Changing a helical minibinder against shikimate kinase

The target is shikimate kinase from Bacillales: MANIFFIGFMGTGKSTVGRALTERIGWKFIDTDQEIVRREKRSIPEIFASQGEAYYRELESQVIADVARNDNQVVTTGGGAVLRRENLCHMRKNGFIISLHATPEAIIERVRNQSDRPLLQQGELTEQVHRLLRERAGLYDQADLIIDTTTLTVREIVEQILRAPNVPLR

The starting design is a 75-residue minibinder: DSAFEFALEIFFYFLMYPDGNDVSEEDVEEVLEFLERMLAGRGGSDPKKHRREFAEIIALFKELLRELRRRRRRR

Backbone model:
Amino acid sequence: MANIFFIGFMGTGKSTVGRALTERIGWKFIDTDQEIVRREKRSIPEIFASQGEAYYRELESQVIADVARNDNQVVTTGGGAVLRRENLCHMRKNGFIISLHATPEAIIERVRNQSDRPLLQQGELTEQVHRLLRERAGLYDQADLIIDTTTLTVREIVEQILRAPNVPLR
Amino acid sequence: DSAFEFALEIFFYFLMYPDGNDVSEEDVEEVLEFLERMLAGRGGSDPKKHRREFAEIIALFKELLRELRRRRRRR
Repeated sequence: MANIFFIGFMGTGKSTVGRALTERIGWKFIDTDQEIVRREKRSIPEIFASQGEAYYRELESQVIADVARNDNQVVTTGGGAVLRRENLCHMRKNGFIISLHATPEAIIERVRNQSDRPLLQQGELTEQVHRLLRERAGLYDQADLIIDTTTLTVREIVEQILRAPNVPLR
Repeated sequence: DSAFEFALEIFFYFLMYPDGNDVSEEDVEEVLEFLERMLAGRGGSDPKKHRREFAEIIALFKELLRELRRRRRRR
């Protein structure tokens, strides 16, 4: 009985790594943000603008609780999933938690490389990422495995996961 | 925990566009209207406490909207 849950700040590569891991081990892939969108039939910005943060966090907790009842899934979670202790409790009951870390600068660079949108220069955005990571200090450390992805490729990250002791691959 | 933190998460959601989410001008406009209402004194979980940060994130969303409009004209 096992799931693998990915936590981490936005832009640390959870979805990319999660999909790559899924391909290697043959499990089902679940993105909790995509599951919320599917259930609500509304985009995440639309949910935020119409119902606000508290409503979104409740949907997020419901999805995590539901997903945690199944097995053999690679599950990626939103950057704010760690804000509610109950979410981590559900993940720990039936899963192995992997936290992906990266420096704010690496996060910003990955976002720029994935988007063809010109942005303001990253000084202000980098400061906001630093501030948010400080406010969430320790929350992303609540994991069974922590990987700093700053200088690693997706392949290297997946290989570290596969080699790590106690990862429930069987 | 706070509305500002969630607004920043939504901004990153828009930037992570290659994950298969379409970003529309209407979506960005809706989020801007919401953020501006919060800044104007909705009295939620500390919008006044974070007034400068709200102004900064609103400016980022306005730049995103300008970029989306510019790309529409190039097509």

The binder's first helix runs across the site, with its second and third helices adding contacts on either side. The target offers a nonpolar patch at I44, P45 and F48, another around M10, V111 and L125, and charged groups including R57, R131 and R136. All structures and outcomes here are computed, and none comes from an assay. Each variant changes the binder and is compared with the current lead, initially the starting design.

The E56S form of the binder is predicted to grip the target more tightly. In helix 3, the glutamate hydrogen-bonds to target Q128. Serine keeps that bond and also packs against Q128, so a short, uncharged polar group may fit more closely here. This variant becomes the current lead.

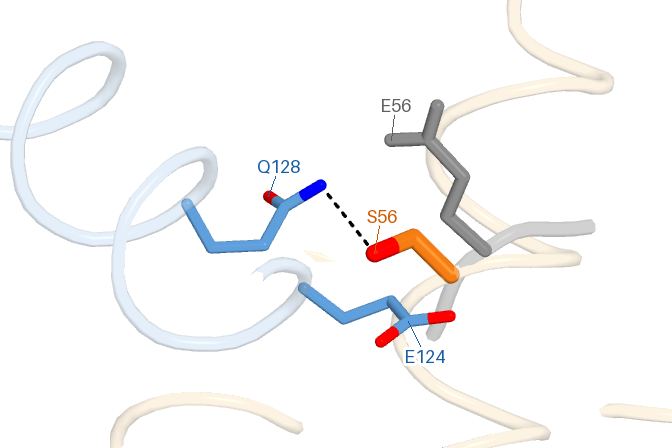
E56S near target E124 and Q128, with the old side chain gray, the new one orange and target residues blue. In every panel, a dashed line is a polar contact in that particular model; the discussion ignores those that don't recur across predictions.

With F14M+I57V, predicted binding improves. Methionine in helix 1 takes over phenylalanine's contact with target P45, and valine in helix 3 keeps isoleucine's with target Q128. Both remain nonpolar and may settle more easily with less bulk, but their contributions cannot be separated. Both changes enter the current lead.

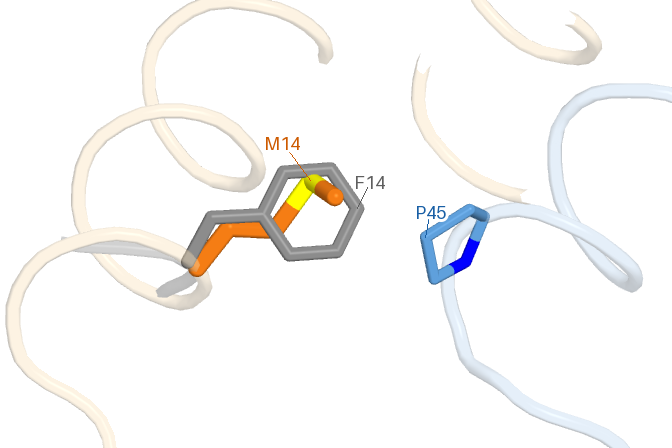
F14M beside target P45.

The predicted effect of Y13M on binding is neutral. The helix 1 tyrosine lies against target D33 and I44, whereas methionine touches only I44. The aromatic ring and its hydroxyl appear dispensable when another nonpolar group covers I44. The current lead keeps Y13.

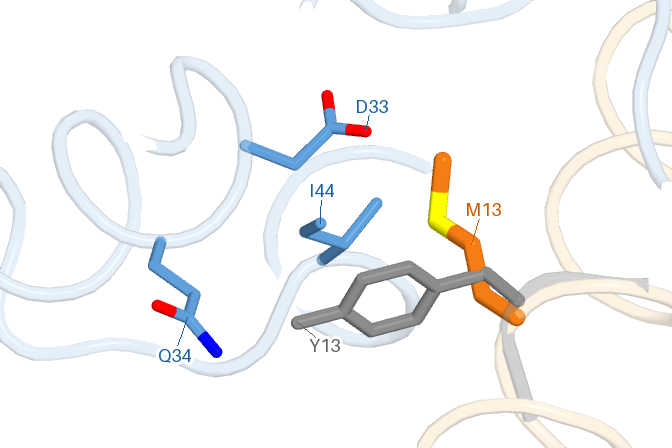
Y13M with target D33, Q34 and I44.

V31W+E53N is a large predicted loss for binding. In helix 2, valine sits on target P45 and F48, but tryptophan meets I44 and P45, and the pose shifts. In helix 3, asparagine gives up the glutamate's contact with target R131 and only grazes target E124 and Q128. Either the added bulk or the lost charge could be responsible, and both changes are dropped.

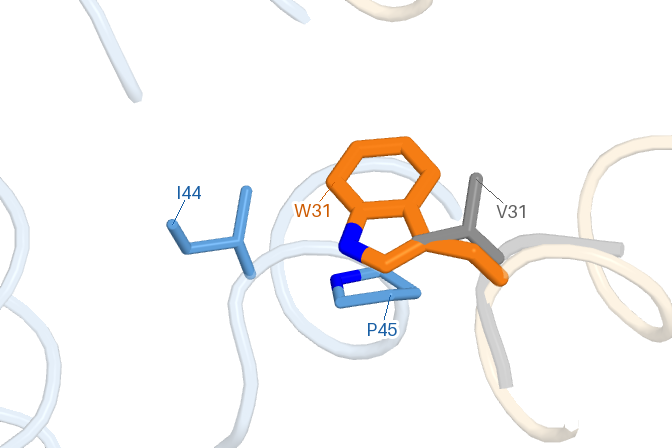
V31W with target I44 and P45, the old binder laid onto the new pose.

E9D is expected to make the binder bind much worse. The helix 1 glutamate forms salt bridges with target R57 and R136, packs against target M10 and hydrogen-bonds to the backbone of target G80. Aspartate retains only the salt bridges, and binder F11, F12 and L15 lose nonpolar contacts. Being one carbon shorter, it may reach the arginines only by disturbing the helix's fit. E9 stays.

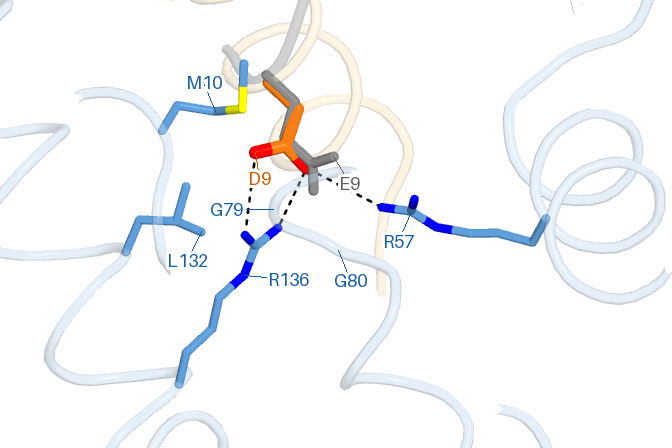
E9D among target M10, R57, G80 and R136.

The A7L+R71L form is predicted to grip the target far less tightly. Leucine at 7, in helix 1, touches target F48 as alanine did, but binder A3 and I10 lose contacts nearby, which suggests crowding. Leucine at 71, in helix 3, cannot make arginine's hydrogen bond to the backbone of target D116 and finds no stable partner. The loss cannot be assigned to either change, and neither is kept.

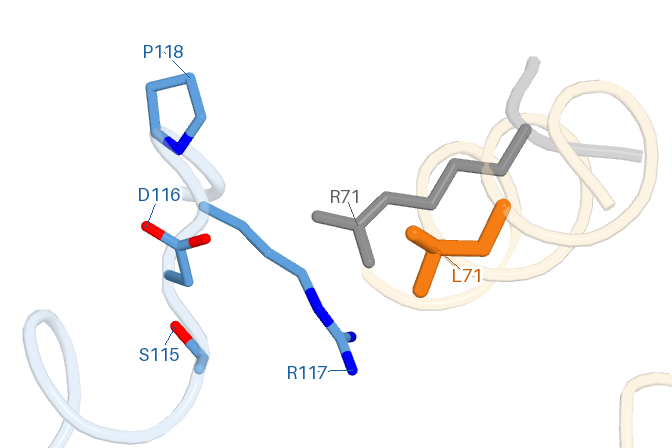
R71L near target S115, D116, R117 and P118.

With V57K, predicted binding weakens sharply. Valine in helix 3 rests against target Q128, but with lysine the complex has no reliable model whose contacts could explain the result. A long, charged side chain may be hard to accommodate where a compact nonpolar one fits. V57 stays.

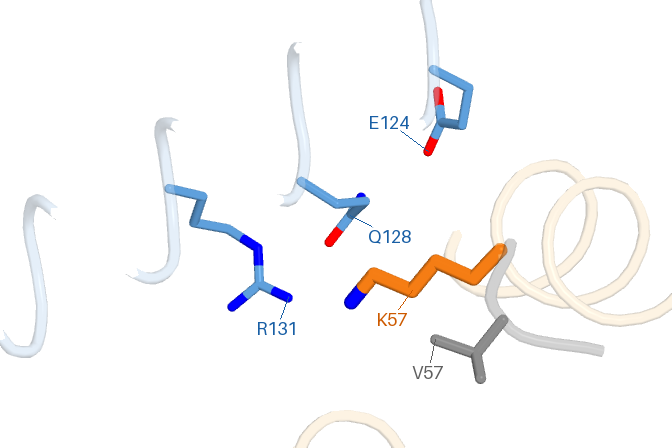
V57K near target E124, Q128 and R131.

The predicted effect of F12T on binding is a large reduction. From helix 1, phenylalanine reaches into a hydrophobic pocket formed by target M10, I107, V111, L125 and V129. Threonine touches only M10 and V111, and neighboring binder F11 and L15 also lose contacts. A small, partly polar side chain probably leaves the pocket underfilled. The current lead keeps F12.

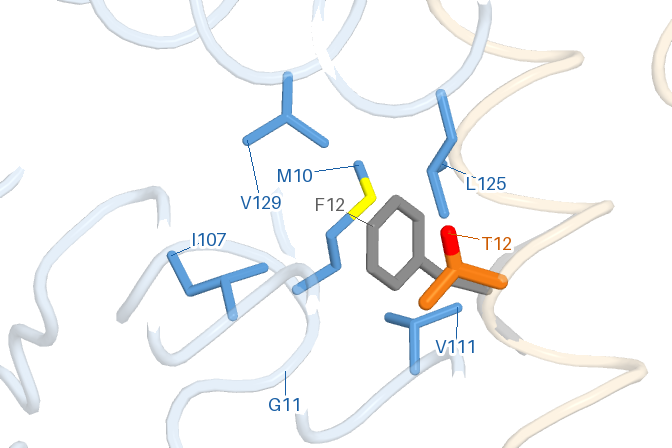
F12T among target M10, I107, V111, L125 and V129.

E5P is a predicted loss for binding. Early in helix 1, the glutamate forms a salt bridge with target R131 and packs on target L132, although it lies near the like-charged target E135. Proline keeps only the L132 contact. Losing the salt bridge, and perhaps constraining the helix backbone, seems to outweigh any relief from repulsion. E5 stays.

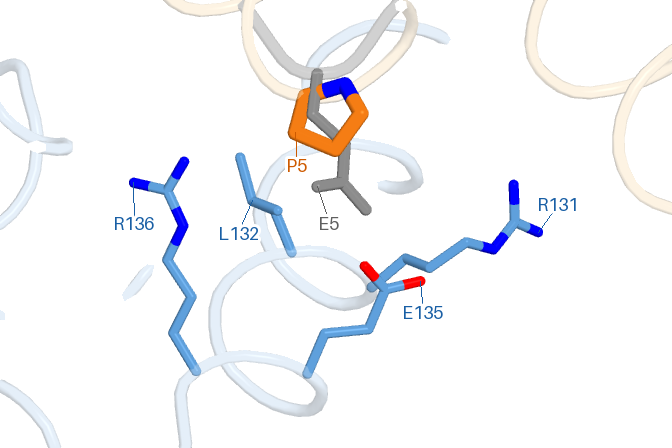
E5P with target R131, L132, E135 and R136.

D1N is expected to make the binder bind no differently. The aspartate on the N-terminal loop sits near the negative charge of target E53, while neutral asparagine just brushes target E53 and L83. Repulsion at this probably exposed end seems to cost little. The change is not carried forward.

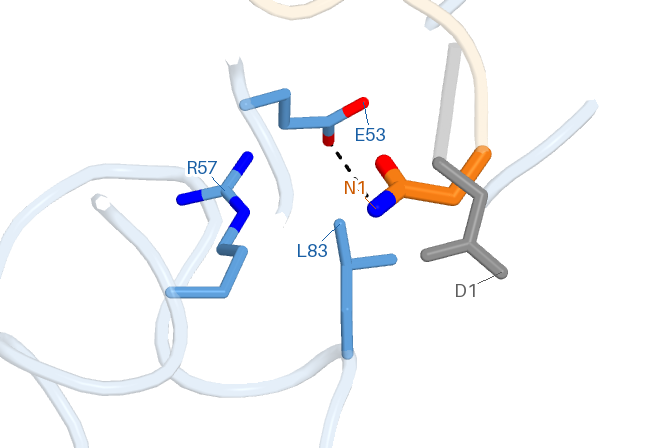
D1N near target E53, R57 and L83.

The L15Y form is predicted to grip the target about as tightly as the current lead. Leucine in helix 1 contacts target V111, S115 and R117. Tyrosine keeps V111 and exchanges the others for target L119, suggesting that there is room for a ring but no net reward for it. L15 stays.

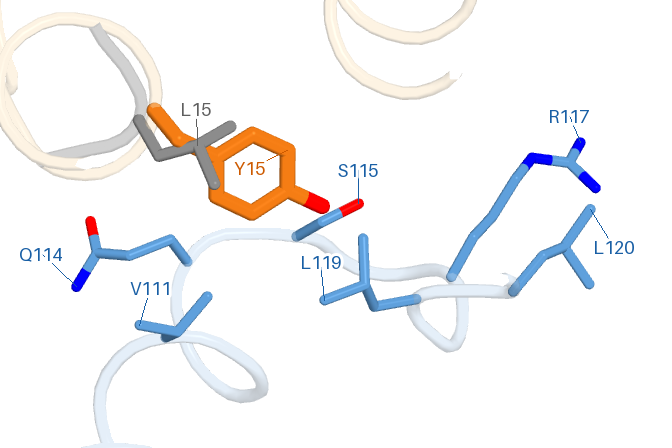
L15Y with target V111, S115, R117 and L119.

With F6M, predicted binding improves. The helix 1 phenylalanine packs against target I44, F48, E53, Y56 and R57, and methionine keeps all but I44. The contacts alone do not explain the gain, though a flexible chain may follow this mixed surface better than a rigid ring. Binder E9 loses its bond to target G80, so that bond is evidently not essential. This variant becomes the current lead.

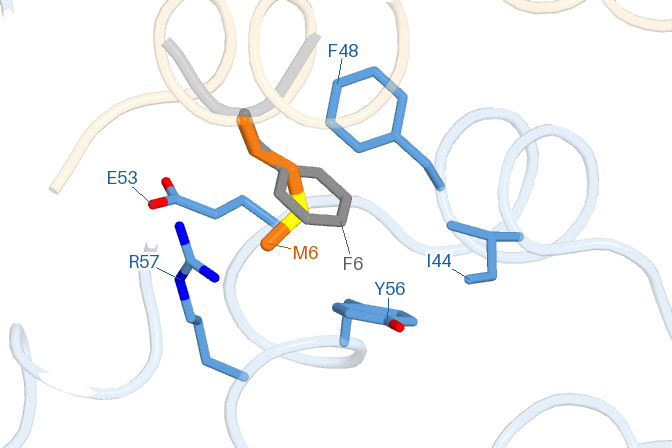
F6M among target I44, F48, E53, Y56 and R57.

The predicted effect of R71Q on binding is neutral. Arginine in helix 3 hydrogen-bonds to the backbone of target D116 but also lies against the like-charged target R117. Glutamine only skims both, so the lost bond and the relieved repulsion may cancel. This points toward A7L as the costlier part of A7L+R71L, without establishing it. R71 stays.

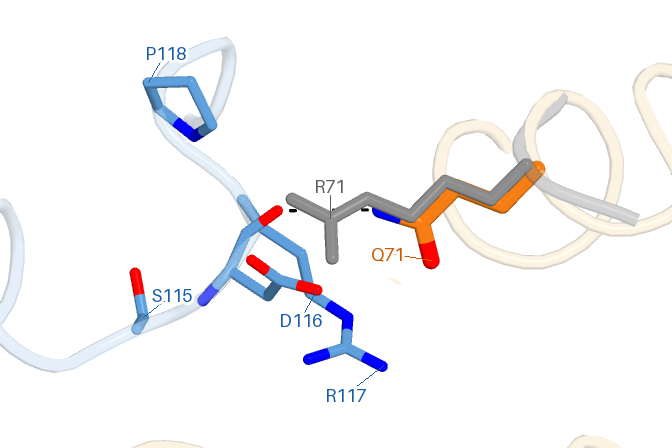
R71Q near target D116 and R117.

I10V is predicted to be binding-neutral. Isoleucine in helix 1 covers target I44, P45 and F48, while valine, one carbon smaller, loses I44. The remaining nonpolar contact with P45 and F48 appears sufficient. The current lead keeps I10.

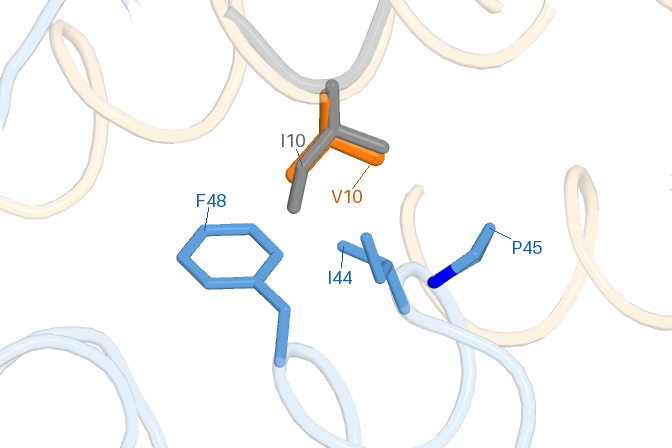
I10V against target I44, P45 and F48.

R37F is expected to make the binder bind worse. The helix 2 arginine only grazes target A49, and phenylalanine makes no lasting contact with the target, so local contacts explain little. Elsewhere, the salt bridge between binder E5 and target R131 disappears, which may reflect an indirect effect on how the helices sit. R37 stays.

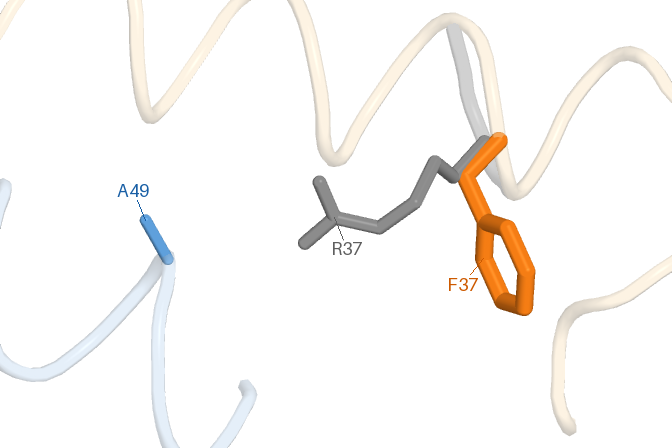
R37F near target A49.

The L8F+L15P form is predicted to grip the target far less tightly. Both positions lie in helix 1, where L8 contacts target Q128 and L15 contacts target V111, S115 and R117. The variant gives no dependable pose. Proline lacks the backbone NH needed for helical hydrogen bonding and may distort the helix, while phenylalanine may crowd the interface, but neither change is tested alone. Both are dropped.

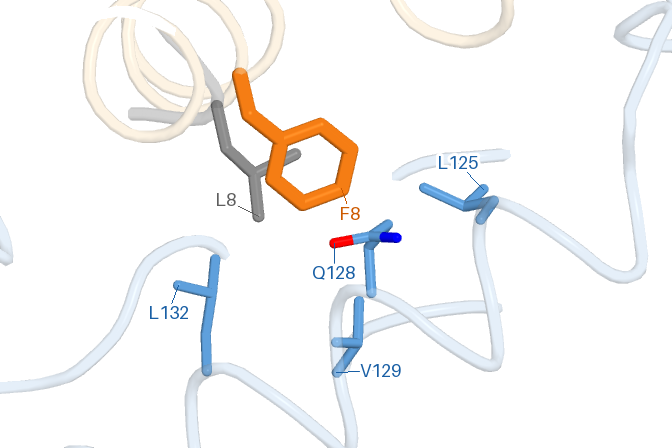
L8F near target L125, Q128, V129 and L132.

The best design overall carries F6M+F14M+E56S+I57V. It is predicted to bind far better than the starting design, and its interface is modelled with confidence.

Its sequence is: DSAFEMALEIFFYMLMYPDGNDVSEEDVEEVLEFLERMLAGRGGSDPKKHRREFASVIALFKELLRELRRRRRRR

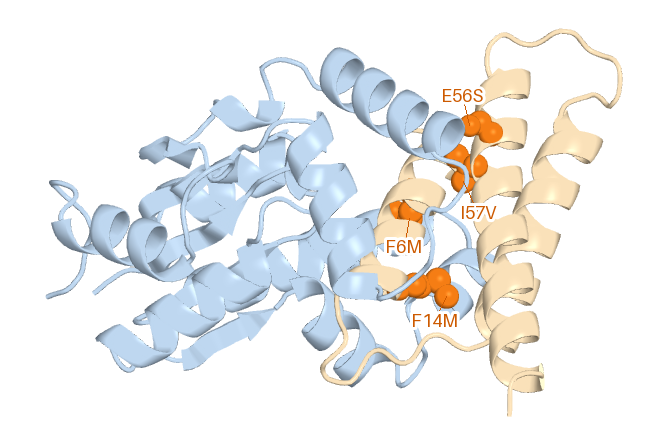
The whole final complex, with the target pale blue, the binder pale orange and the side chains that differ from the start as orange spheres.

Against this target, the predictions favor an intact first helix that supplies both nonpolar bulk and well-placed acids. Binder position 12 calls for a large hydrophobic side chain in the target pocket around M10, V111 and L125. Position 9 favors the full length of glutamate toward target R57 and R136, and position 5 favors glutamate toward target R131.

Around target P45 and F48, the favored design uses small or moderate nonpolar side chains, with methionine at binder positions 6 and 14, alanine at 7, isoleucine or valine at 10 and valine at 31. The evidence for 7, 14 and 31 comes only from paired changes. Facing target Q128, the predictions favor serine at binder position 56 and a compact nonpolar residue at 57. Positions 1, 13, 15 and 71 each tolerate an alternative without a predicted gain.

The predictions argue against shortening the side chain at 9 or 12, or placing lysine at 57, phenylalanine at 37 or proline in the first helix. More tentatively, they argue against added bulk at 7, 8 and 31.